Biochemist: The target is a DUF4325 domain-containing protein from Hyphomicrobiales, possibly just one domain of it.

Target sequence: MTALSAHTGSLPKRNSAIDQVDVGRDFSKTTGGRYRKLGPFSGEQFRQEWLVPKMKSAIETGERFRVRIDTVSRSYQPSFLDEAFAGLVRDEGFSKPDVQRLLVIVSDEPRFQKYKALAESYINSVN

Starting nanobody sequence: QVKLQESGGGLVQPGESLTLSCAVSVRDLIVLVMGWYRQAPGKQREMVASITRSGKPTYLDSVKGRFTVSRDNTKNTVKLQMNSLKPEDTAIYYCNAQIKLEDGAEAYWGQGTQVTVSS

Structural biologist: Every structure and binding outcome we discuss comes from computation rather than experiment.

Biochemist: Numbering each chain sequentially, the first candidate has V33H in the nanobody's CDR1 and K100E in CDR3. How does it fare?

Structural biologist: It comes out far behind in the prediction. Originally, V33 grazes the target's Q45 and E49, and K100 hydrogen-bonds to the backbone of target R25. The candidate has no reliable placement on the target. Glutamate cannot donate a hydrogen bond as lysine does, which may matter, but either substitution could be responsible. The starting design remains our template, the best so far.

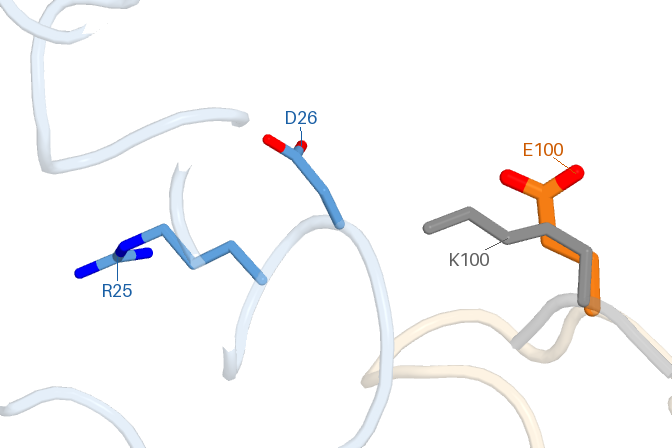
K100E near target R25 and D26, with the variant overlaid on the earlier pose; old side chains are gray, new ones orange and target residues blue. The close-ups each come from a single predicted structure, whose polar contacts are dashed; the text follows the consensus of the predictions, so the two can differ.

Biochemist: What about E102Q in CDR3?

Structural biologist: The prediction is essentially unchanged, so the template stays. Neither glutamate nor glutamine makes a lasting contact with the target, which suggests that this charge matters little. Next door, binder D103 now rests against target R25, without evident benefit.

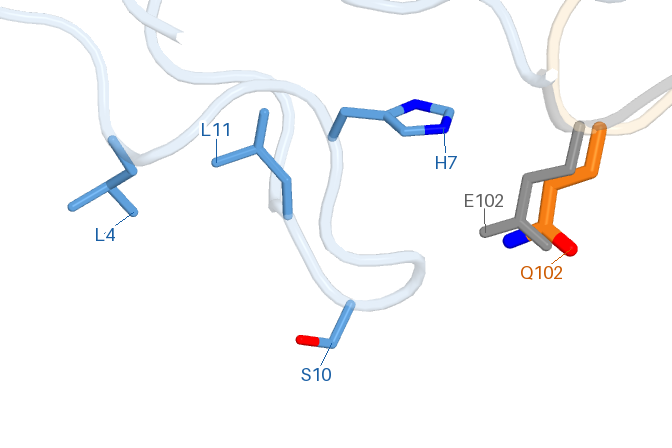
E102Q with target L4, H7, S10 and L11.

Biochemist: And L29N in CDR1?

Structural biologist: It comes out level in the prediction and is not kept. Exchanging a hydrophobic side chain for a polar one probably means little where neither engages the target. The contact between binder D103 and target R25 appears here too.

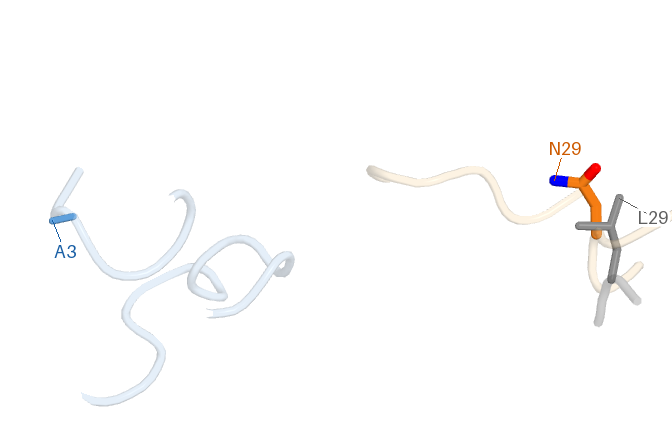
L29N with target A3.

Biochemist: What happens with S50N and T58D together in CDR2?

Structural biologist: There is no real predicted gain or loss. Binder S50 brushes target R36, and asparagine gives up that touch. T58 lies against the same arginine, and aspartate forms a salt bridge with it, while binder D103 again meets target R25. The charge pairing looks suitable, but the candidate gains nothing overall, and we keep the template.

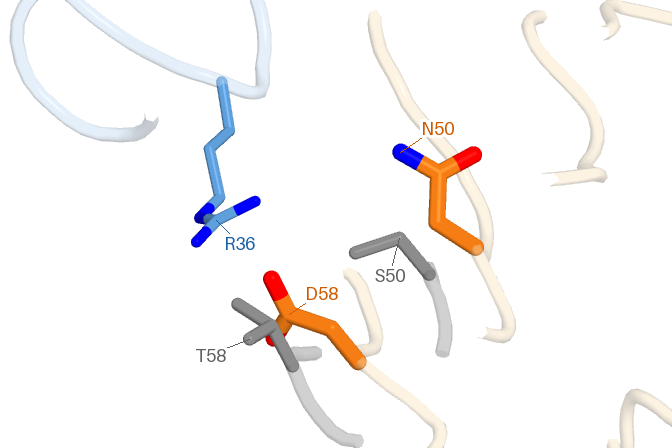
T58D and S50N with target R36.

Biochemist: How does K100H do in CDR3?

Structural biologist: It is predicted to weaken binding greatly. The hydrogen bond to the target's R25 backbone disappears, and histidine only skims target L11. Binder T58 also loses target R36, although A107 picks up target F41. I infer that lysine's long, flexible side chain and charged tip suit this site in a way that a shorter, mostly neutral ring does not. K100 stays.

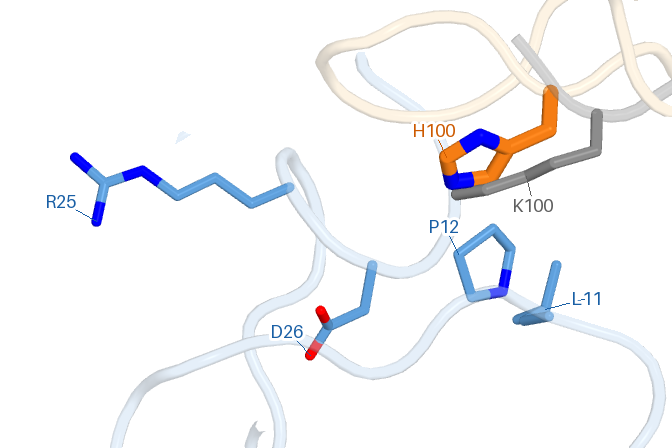
K100H with target L11, P12, R25 and D26.

Biochemist: What does E106A do, further along CDR3?

Structural biologist: Predicted binding holds steady, and the template stands. Both side chains merely graze target F41. Binder D103 gains contact with target R25, while T58 loses target R36 and K100 loses its hydrogen bond. That last loss has no apparent cost here, so the bond alone may not explain the lysine's value.

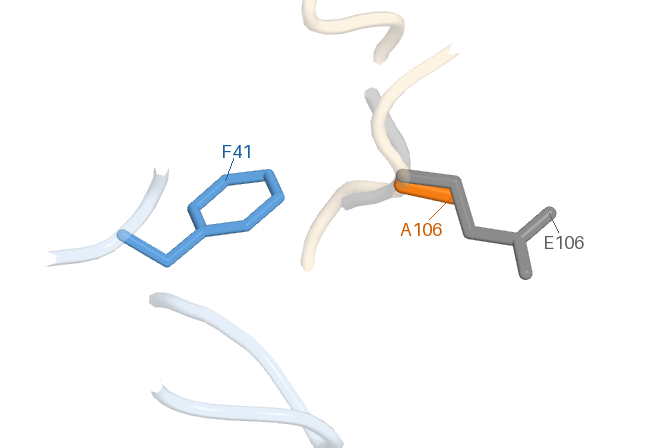
E106A with target F41.

Biochemist: And D103E, in the same loop?

Structural biologist: That gives a predicted gain and becomes the template. Aspartate simply lies against target K29. Glutamate forms salt bridges with target R25 and K29 and also rests along R25. The charge is the same, so the extra methylene probably lets the carboxylate reach these basic side chains. The gain comes even though binder T58 loses contact with target R36.

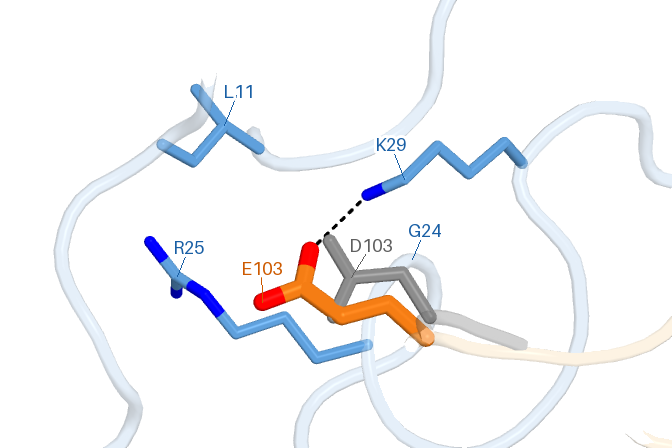
D103E with target L11, G24, R25 and K29.

Biochemist: How do T52H and R53L fare together in CDR2?

Structural biologist: The pair comes out ahead in the prediction, and both join E103 in the template. Neither original residue holds onto the target. H52 now lightly touches target E49, L53 still has no persistent partner, and binder T58 regains target R36. These modest changes do not clearly explain the gain, and I cannot assign it to either substitution.

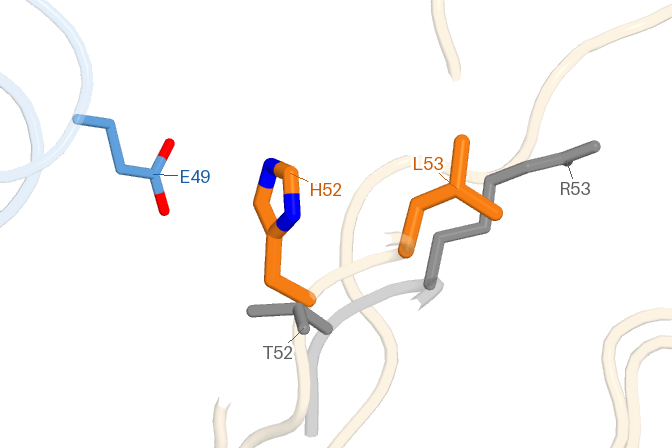
T52H and R53L with target E49.

Biochemist: What about T58D alone on this template?

Structural biologist: It is computed to be neutral, so threonine stays. Aspartate again replaces a packing contact with a salt bridge to target R36. Perhaps the attraction only repays the cost of stripping water from the charged groups.

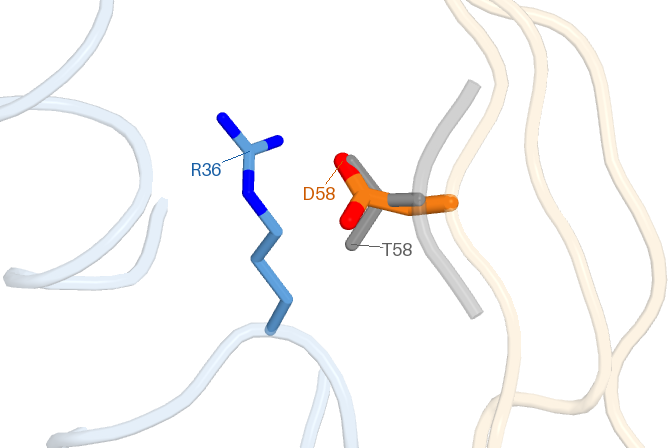
T58D with target R36.

Biochemist: And N96F, at the base of CDR3?

Structural biologist: That is a predicted loss, and it is dropped. Asparagine just reaches target P40, whereas phenylalanine finds no stable contact. Binder Q98 also loses P40, though framework Y37 gains hydrogen bonds to the target backbone at R36 and G39. The bulky ring may disturb how the loop sits against the proline.

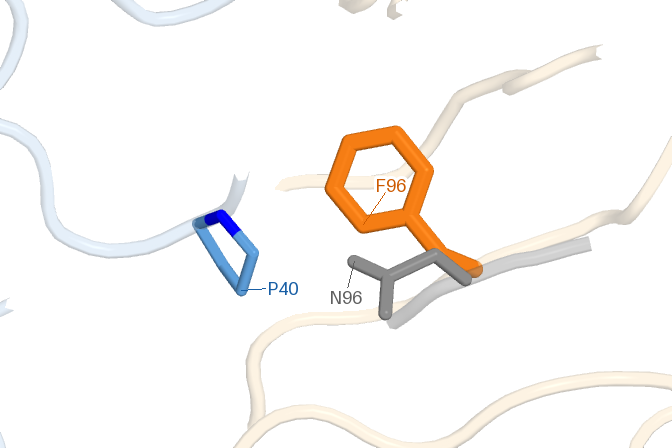
N96F with target P40.

Biochemist: What does E106K do in CDR3?

Structural biologist: The prediction hardly moves, and neither does the template. Lysine, like glutamate, only brushes target F41. Since even reversing the charge makes little difference, this side chain seems peripheral to the interface.

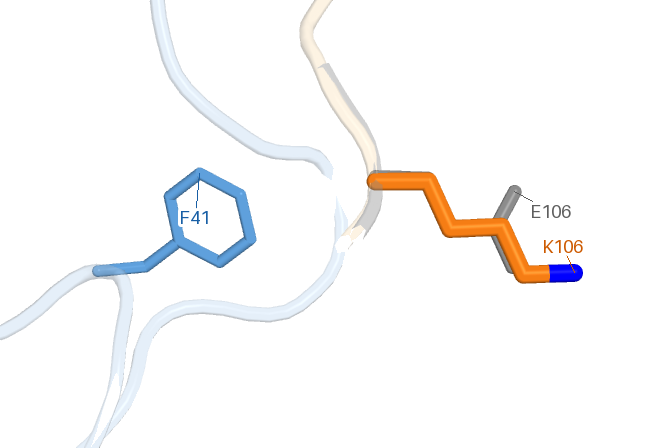
E106K with target F41.

Biochemist: Next are T58S in CDR2 and K100P in CDR3. What is the outcome?

Structural biologist: A large predicted loss, so neither is kept. Serine retains only a faint touch of threonine's contact with target R36, and proline loses lysine's hydrogen bond to target R25 without finding another partner. The nanobody shifts on the target, and its H52 settles against target E49. Proline cannot donate that bond and also constrains the loop. Given the K100H result, I suspect position 100, but this pair does not isolate it.

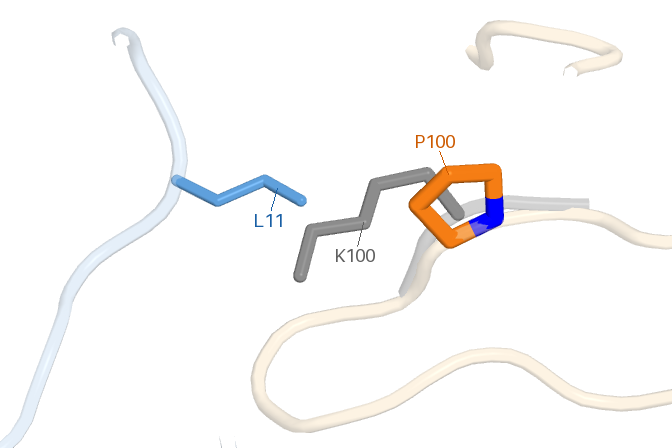
K100P near target L11, with the old binder overlaid on the new pose.

Biochemist: How about T58W in CDR2?

Structural biologist: It is predicted to strengthen binding, and W58 enters the template. Threonine contacts only target R36, while tryptophan lies against both R36 and K37. A broad aromatic ring can cover the hydrocarbon stems of these side chains and may interact with their positive charges. That plausibly offers more than aspartate's salt bridge. Binder Q98 loses contact with target P40, so that contact appears dispensable.

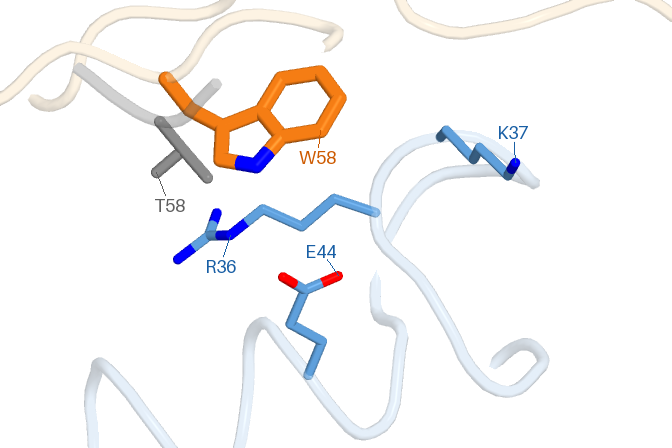
T58W with target R36, K37 and E44.

Biochemist: And E106V in CDR3?

Structural biologist: It ties with the template in the prediction and is left out. Valine skims target F41 just as glutamate does. Acidic, basic, small and branched hydrophobic side chains all behave alike here, probably because none is much involved with the target.

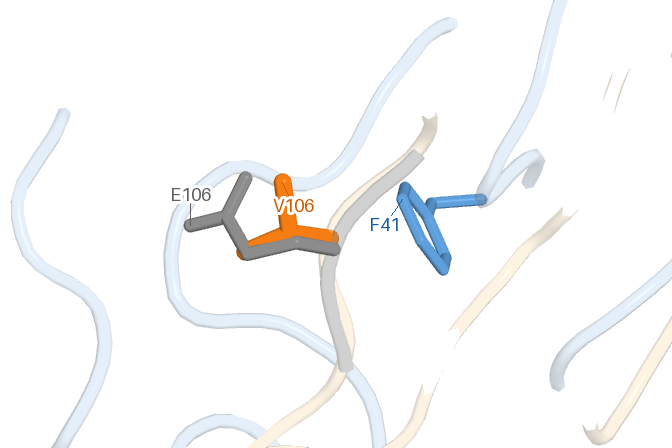
E106V with target F41.

Biochemist: What about its neighbor, with A105F?

Structural biologist: Predicted binding is about the same, so alanine stays. A105 makes a backbone-to-backbone hydrogen bond with target F27 and nestles against target F41. Phenylalanine preserves both and adds packing with target F27 and W50. Binder L32 also meets target W50, and H52 meets target E49. An aromatic ring seems well matched to these aromatic neighbors, so the contacts do not explain the lack of gain.

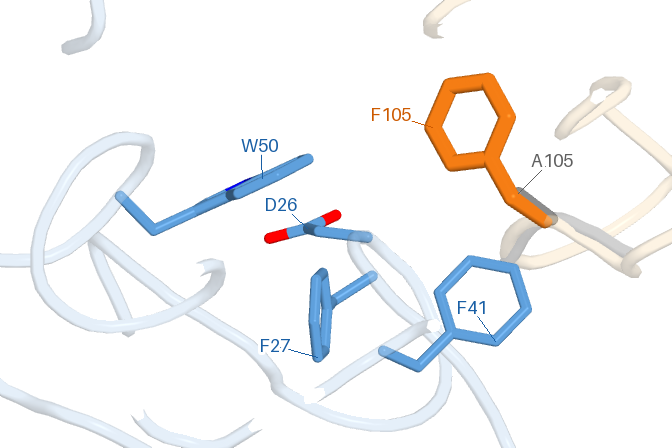
A105F with target D26, F27, F41 and W50.

Biochemist: How does E102I do in CDR3?

Structural biologist: It makes no appreciable difference to the prediction and is not carried forward. Isoleucine has no consistent target partner, just like glutamate and glutamine. Added hydrophobicity presumably helps little without a surface to bury it against.

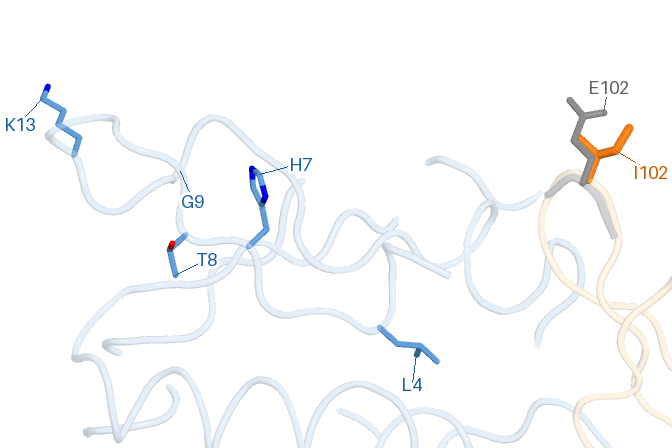
E102I with target L4, H7, T8, G9 and K13.

Biochemist: And A107L, near the end of CDR3?

Structural biologist: That is computed to be unfavorable, so the template stands. Alanine sits against target P40 and F41, and leucine touches the same residues. However, framework W109 loses P40, while binder H52 gains contact with target E49. The larger side chain may crowd its tryptophan neighbor away from the proline.

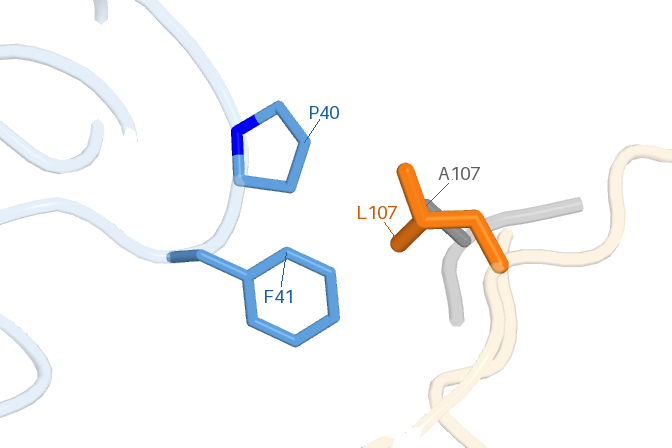
A107L with target P40 and F41.

Biochemist: Which design is best overall?

Structural biologist: The one carrying T52H, R53L, T58W and D103E. It comes out far ahead of the start in the prediction, and its interface is modelled with confidence.

Final nanobody sequence: QVKLQESGGGLVQPGESLTLSCAVSVRDLIVLVMGWYRQAPGKQREMVASIHLSGKPWYLDSVKGRFTVSRDNTKNTVKLQMNSLKPEDTAIYYCNAQIKLEEGAEAYWGQGTQVTVSS

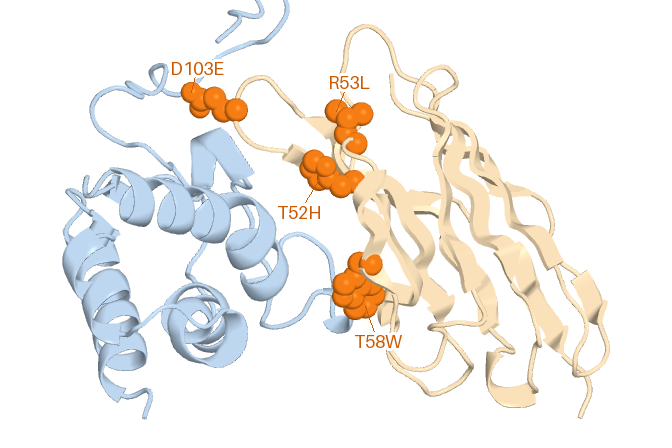
The whole final complex, with the target pale blue, the binder pale orange and the side chains that differ from the start as orange spheres.

Biochemist: So what does this target want from a binder?

Structural biologist: Along the target's R25 to K29 stretch, the predictions favor lysine at binder position 100, hydrogen-bonded to the R25 backbone, and glutamate at 103, long enough to pair with R25 and K29. Binder G104 and A105 add backbone hydrogen bonds to target R25 and F27.

At target R36 and K37, they favor a broad aromatic side chain at binder position 58, where tryptophan brings a gain and aspartate does not. The framework contributes too: M47 lies against both residues and bonds to the K37 backbone, L60 contacts K37, and Y37 meets target G39.

Around target P40 and F41, the modelled interface uses the binder's small A105 and A107, along with W109 and Q98, which also hydrogen-bonds to target Q45. H52 and L53 are favored as a pair, for unclear reasons.

Binder positions 29, 102 and 106 tolerate the substitutions tried, and 105 accepts phenylalanine without benefit. The predictions argue against replacing K100, and against adding bulk at 96 or 107, close to the target's P40.